# Side-chain substitutions in a minibinder for a clostridial ATPase domain

A largely helical protein surface that mixes nonpolar side chains with charged and amide groups poses a chemical problem: a binder has to cover the greasy parts while leaving each polar group with water or another partner. The target here was such a surface on an ATP-binding region ATPase domain protein from Clostridia, and the sequence shown may be a single domain of it. All structures and binding outcomes below were computed predictions, not measurements.

Target sequence: MKVLKTYNSKVSSQKENICFLVKDIMKFLSDSSDVSEDVLFEIKVILNELLQNAIKHGNKEDASKSVEVSVGITADNHVYLIVEDEGEGYDLDCVCAKEEVPEEVTDVCDLKENGRGILIVKNLCDRIRLNKKGNKVIVFKSLK

Starting binder sequence: GLAEKLEIVRVHLQHQAQVFIENLKIAGEGTEEGIARVHRVFAELFLMIAPKVARQHEIERRRNQ

The 65-residue binder met the target with two helices and the loop between them. Each mutant was built on the running best, initially the starting design, and ranked against it.

## 1. L to E at position 45

In comparison to the running best, the binder carrying L to E at position 45 showed a predicted loss of affinity. The leucine, on helix 2, had rested against target L124, whereas the mutant could not be placed reliably. The cost of burying a carboxylate beside a nonpolar side chain was a likely cause. Leucine stayed.

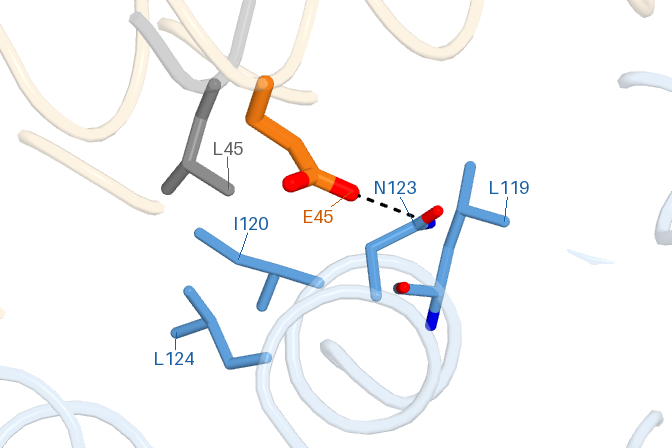
L to E at position 45, with the old side chain in gray, the new one in orange, and target L119, I120, N123 and L124 in blue. These views use one predicted model apiece and draw its polar contacts as dashes; the text goes by what most predictions agree on, which may be fewer bonds.

## 2. H to D at position 12

Swapped into the running best, H to D at position 12 impaired modelled binding. The histidine, on helix 1, had lain against target R116. Aspartate might have paired with that arginine, but no trustworthy arrangement of the complex emerged. A short, charged group was perhaps a poor replacement for the ring's packing surface, and it was dropped.

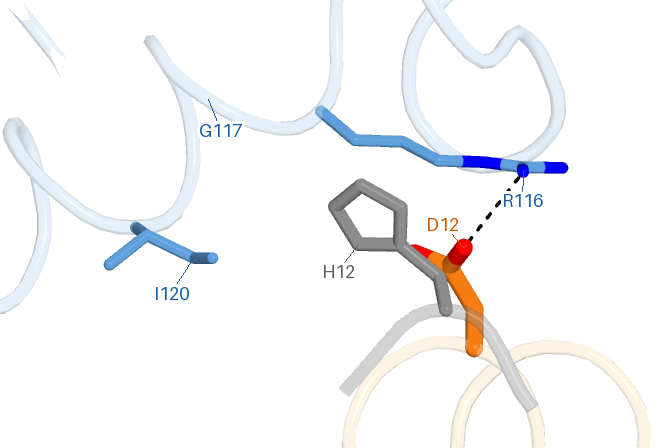
H to D at position 12, shown with target R116, G117 and I120.

## 3. I to Y at position 49

For I to Y at position 49, the predicted consequence was that binding worsened. The helix 2 isoleucine had fitted against target L119 and N123, and with tyrosine the binding geometry became uncertain. The long, flat ring may not have suited the space. Isoleucine was retained.

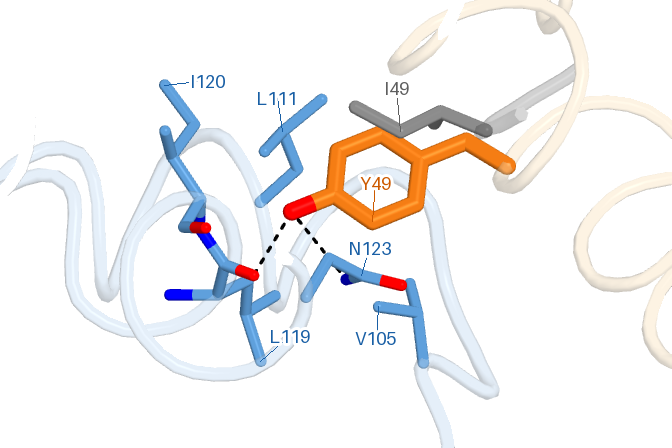
I to Y at position 49, shown with target V105, L111, L119, I120 and N123.

## 4. H to Y at position 12

When H to Y at position 12 was applied, binding was predicted to strengthen. Where histidine had met target R116, tyrosine settled against target L111, L119 and I120. The larger ring plausibly gained by covering these aliphatic side chains. This mutant became the running best.

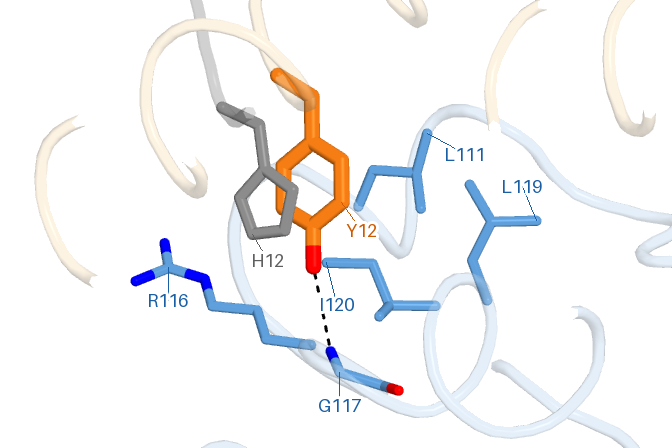
H to Y at position 12, shown with target L111, R116, L119 and I120.

## 5. I to L at position 8

Predicted affinity for the mutant with I to L at position 8 stayed about the same. Isoleucine on helix 1 had contacted target V108, while leucine only grazed target L111. Elsewhere, binder Y12 picked up target R116, and binder R55 lost a salt bridge to target E104. These shifts may have cancelled or mattered little, and the substitution was not kept.

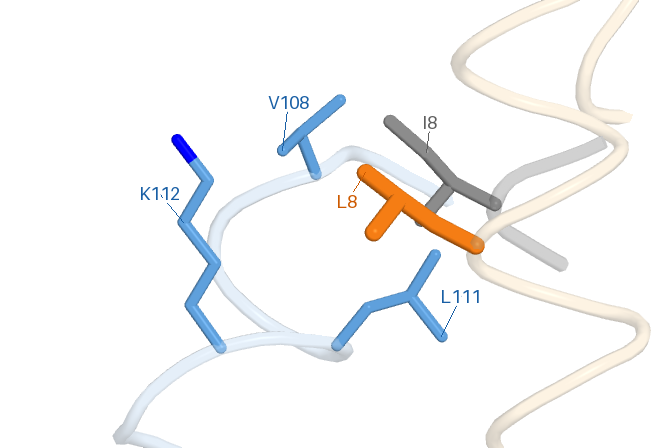
I to L at position 8, shown with target V108, L111 and K112.

## 6. I to V at position 49

Compared with the running best, the binder carrying I to V at position 49 lost computed affinity. Valine still reached target L119 and N123, and binder V41 gained contact with target L124. However, binder L13 left target I120, binder N23 lost its hydrogen bond to target N48, and binder R55 parted from target E104. Removing a single carbon seemed to have altered how the whole binder sat, and isoleucine remained.

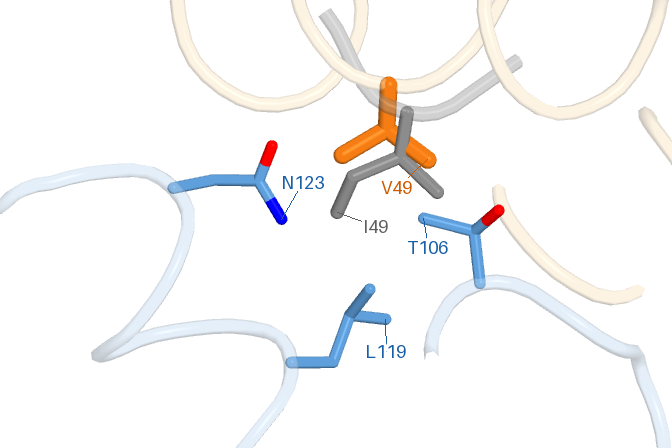
I to V at position 49, shown with target T106, L119 and N123.

## 7. Q to Y at position 16

Introduced into the running best, Q to Y at position 16 did not appreciably alter predicted binding. The helix 1 glutamine had hydrogen-bonded to target E49 and leaned on target I120. Tyrosine lay against target E49, G117 and I120 and hydrogen-bonded to the backbone of target G115 and G117. These gains were possibly offset by losing the bond to target E49 and the one between binder N23 and target N48. Tyrosine was not carried forward.

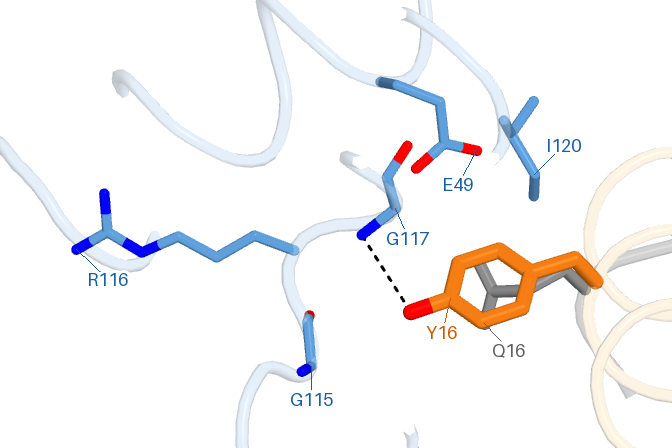
Q to Y at position 16, shown with target E49, G115, G117 and I120.

## 8. I to L at position 49

The computed consequence of I to L at position 49 was poorer binding. Isoleucine's contacts with target L119 and N123 gave way to a complex too uncertain to interpret. Because the two side chains are isomers, the result suggested that branching mattered here beyond size or hydrophobicity. The running best was unchanged.

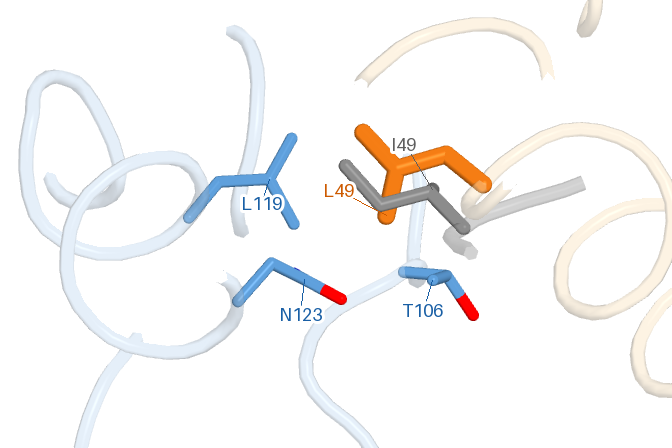
I to L at position 49, shown with target T106, L119 and N123.

## 9. V to T at position 38

With V to T at position 38 applied, binding was expected to strengthen greatly. The helix 2 valine had pressed against target F41, whereas threonine only brushed the ring. Threonine keeps valine's shape but trades a methyl for a hydroxyl, and the contacts did not explain so large a gain. The mutant, with binder Y12 and T38, became the running best.

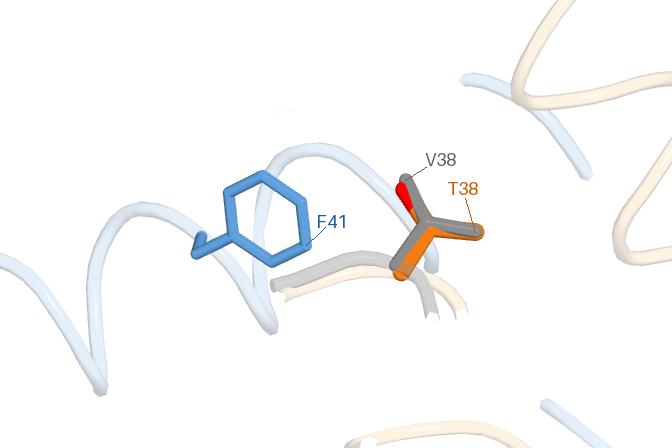
V to T at position 38, shown with target F41.

## 10. I to W at position 49

Predicted affinity for the mutant with I to W at position 49 went down. Tryptophan kept target L119 and N123 and added I120. Binder L24 and T38 also closed on target F41, and binder R37 on target E37, but binder Q16 lost its hydrogen bond to target E49. As with tyrosine, valine and leucine, departing from isoleucine's shape appeared to disturb the fit, this time despite added packing. The substitution was discarded.

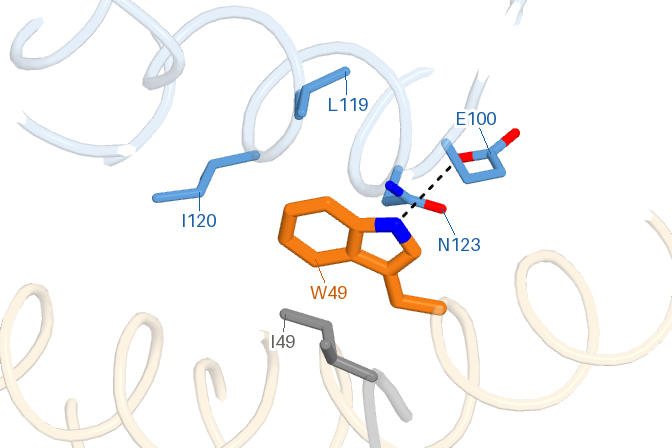
I to W at position 49, shown with target E100, L119, I120 and N123.

## 11. Y to M at position 12

Relative to the running best, the binder carrying Y to M at position 12 showed essentially no change in modelled affinity. Methionine kept target L119 and exchanged target L111 and I120 for R116. A sizeable, mostly nonpolar side chain therefore seemed sufficient, with or without a ring. Tyrosine stayed.

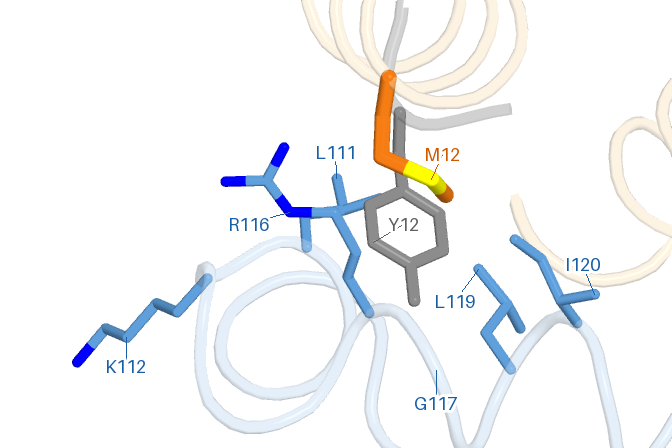
Y to M at position 12, shown with target L111, R116, L119 and I120.

## 12. M to R at position 48

Swapped into the running best, M to R at position 48 left predicted binding much as it was. Methionine on helix 2 had rested on target N123, and arginine instead hydrogen-bonded to that residue's backbone. Binder I8 also lost contact with target V108. The trade of packing for a polar bond looked roughly even, and methionine was retained.

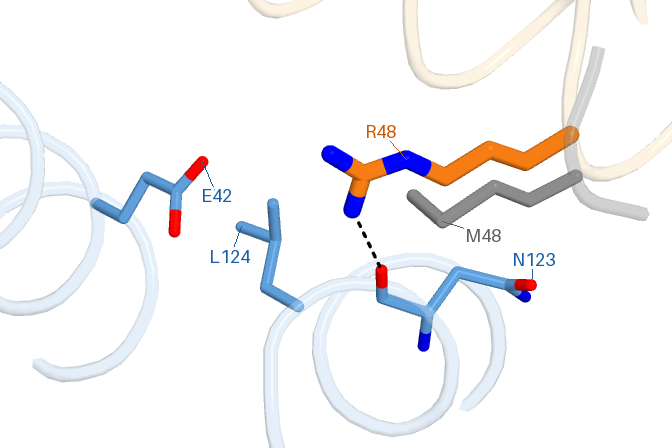
M to R at position 48, shown with target E42, N123 and L124.

## 13. Q to R at position 56

For Q to R at position 56, the prediction was that binding held. The helix 2 glutamine had lacked a consistent partner, whereas arginine packed and formed salt bridges with target E104 and D107 and hydrogen-bonded to the E104 backbone. Binder K5 and K52 gained contact with target V108 and T106, respectively, but binder E60 came near the like-charged target D107. That repulsion, or the cost of stripping water from charges, may have absorbed the benefit. Arginine was not kept.

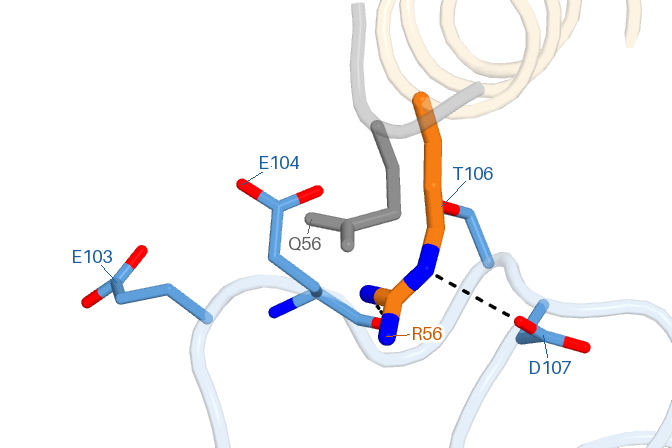
Q to R at position 56, shown with target E103, E104, T106 and D107.

## 14. Q to R at position 16

When Q to R at position 16 was applied, modelled binding strengthened. Arginine preserved the packing against target I120, turned the hydrogen bond with target E49 into a salt bridge, and added a hydrogen bond to target Q52. Unlike glutamine or tyrosine, it offered the carboxylate an opposite charge, which probably accounted for the gain. It joined binder Y12 and T38 in the running best.

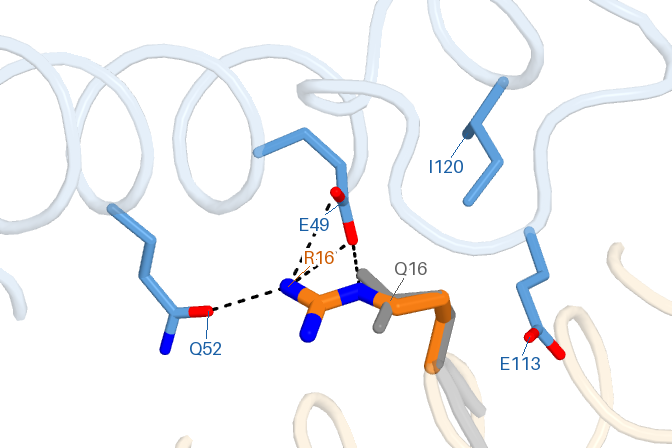
Q to R at position 16, shown with target E49, Q52, E113 and I120.

## 15. G to N at position 34

Computed affinity for the mutant with G to N at position 34 remained about level. Glycine on helix 2 had scarcely reached target F41, while asparagine lay against it. Binder I26 meanwhile lost contact with target C19, which may have balanced the new packing. Glycine stayed.

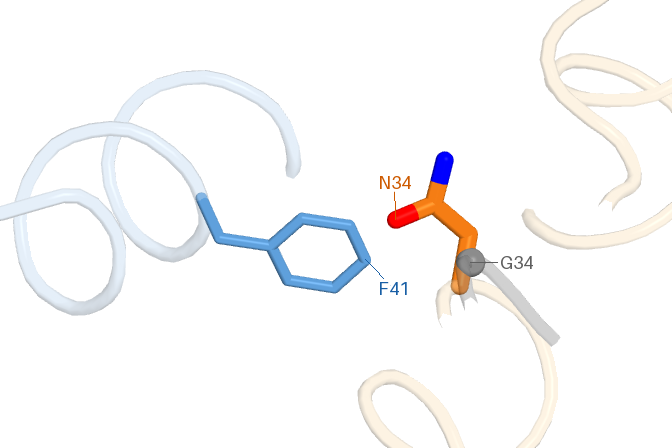
G to N at position 34, shown with target F41.

## 16. V to I at position 9

In comparison to the running best, the binder carrying V to I at position 9 showed little change in predicted affinity. The helix 1 valine had made no persistent contact. Isoleucine reached target V101, but binder Y12 slipped off target I120, apparently exchanging one nonpolar patch for another. Valine was retained.

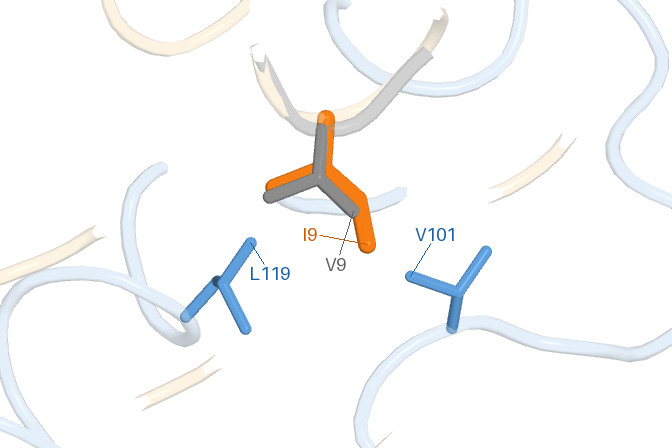
V to I at position 9, with the old binder laid onto the new pose beside target V101 and L119.

## 17. E to D at position 60

Placed in the running best, E to D at position 60 did not noticeably alter computed binding. Neither acid engaged the target consistently from this spot late in helix 2, so shortening the side chain presumably had little to disturb. The substitution was not adopted.

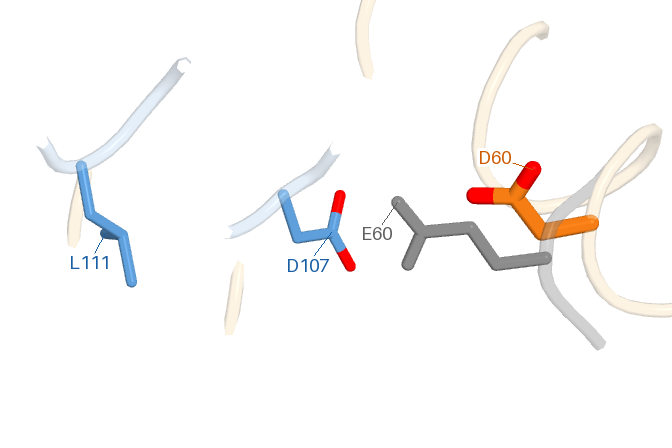
E to D at position 60, shown with target D107 and L111.

## 18. I to G at position 8

The modelled consequence of I to G at position 8 was that binding held. In this background isoleucine had no stable partner, and glycine made only glancing contact with target L111. Together with the leucine mutant, this suggested that the side chain contributed little. Isoleucine remained.

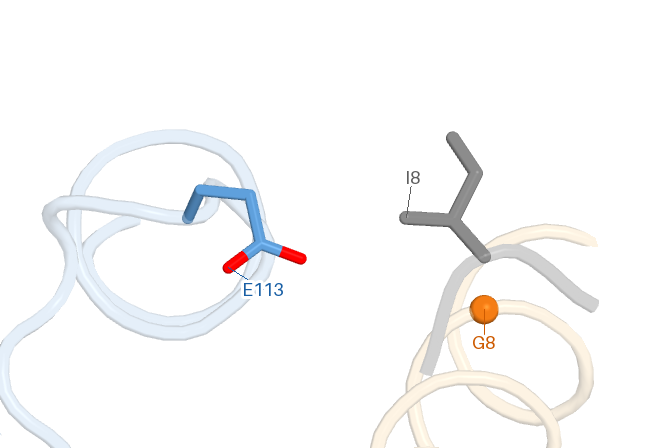
I to G at position 8, shown with target E113.

## 19. M to G at position 48

When M to G at position 48 was applied, binding was expected to persist about unchanged. Methionine's contact with target N123 disappeared, and glycine formed no lasting replacement. With arginine also tolerated, that contact appeared dispensable. The running best kept methionine.

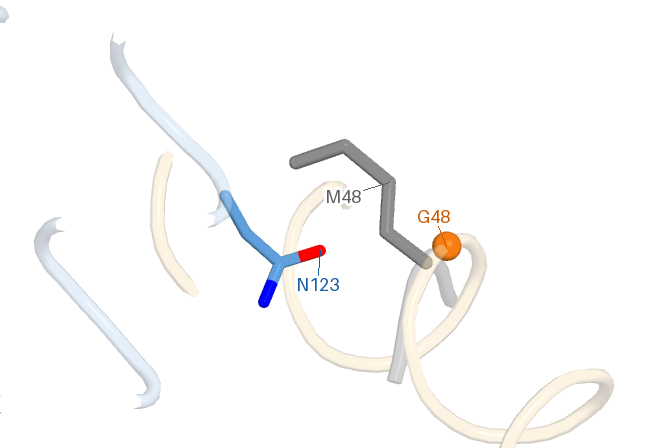
M to G at position 48, shown with target N123.

## The overall best design

The best design combined H to Y at position 12, Q to R at position 16 and V to T at position 38. It ranked far above the start in predicted binding, and its interface was modelled with confidence.

Final binder sequence: GLAEKLEIVRVYLQHRAQVFIENLKIAGEGTEEGIARTHRVFAELFLMIAPKVARQHEIERRRNQ

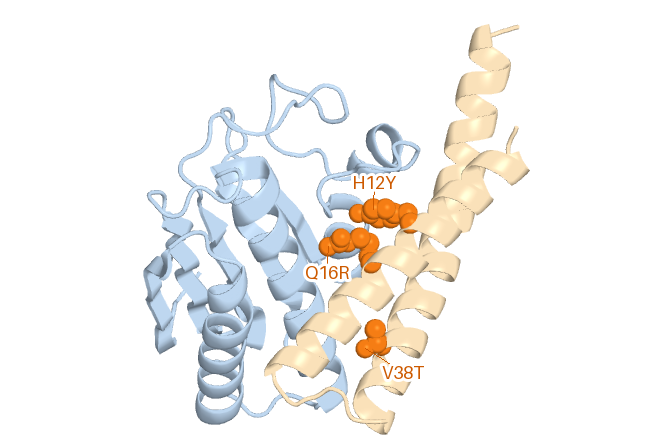
The whole final complex, with the target in pale blue, the binder in pale orange and the side chains that differ from the start as orange spheres.

## What this target wants from a binder

The predictions favored nonpolar cover over two target patches. Binder Y12, L13, F42, L45 and I49 covered the one formed by target L119, I120 and L124, while binder F20, V41 and F42 covered the one around target F41 and V45. Polar links surrounded them, from binder N23, E29, R37 and K52 to target N48, K44, D38 and N123, respectively. Of these binder positions, only 12, 45 and 49 were varied, so the roles of the others rested on the modelled structure alone.

The preferred side chains were a sizeable, mostly nonpolar one at position 12 (tyrosine or methionine), arginine at 16 facing target E49 and Q52, leucine over glutamate at 45, and specifically isoleucine at 49. Threonine was strongly favored over valine at 38, for reasons the contacts left open. Positions 8, 9, 34, 48, 56 and 60 were indifferent to the substitutions tried. The predictions argued against acidic residues at 12 and 45, against resizing or reshaping the side chain at 49, and against treating extra contacts alone as a sign of tighter binding.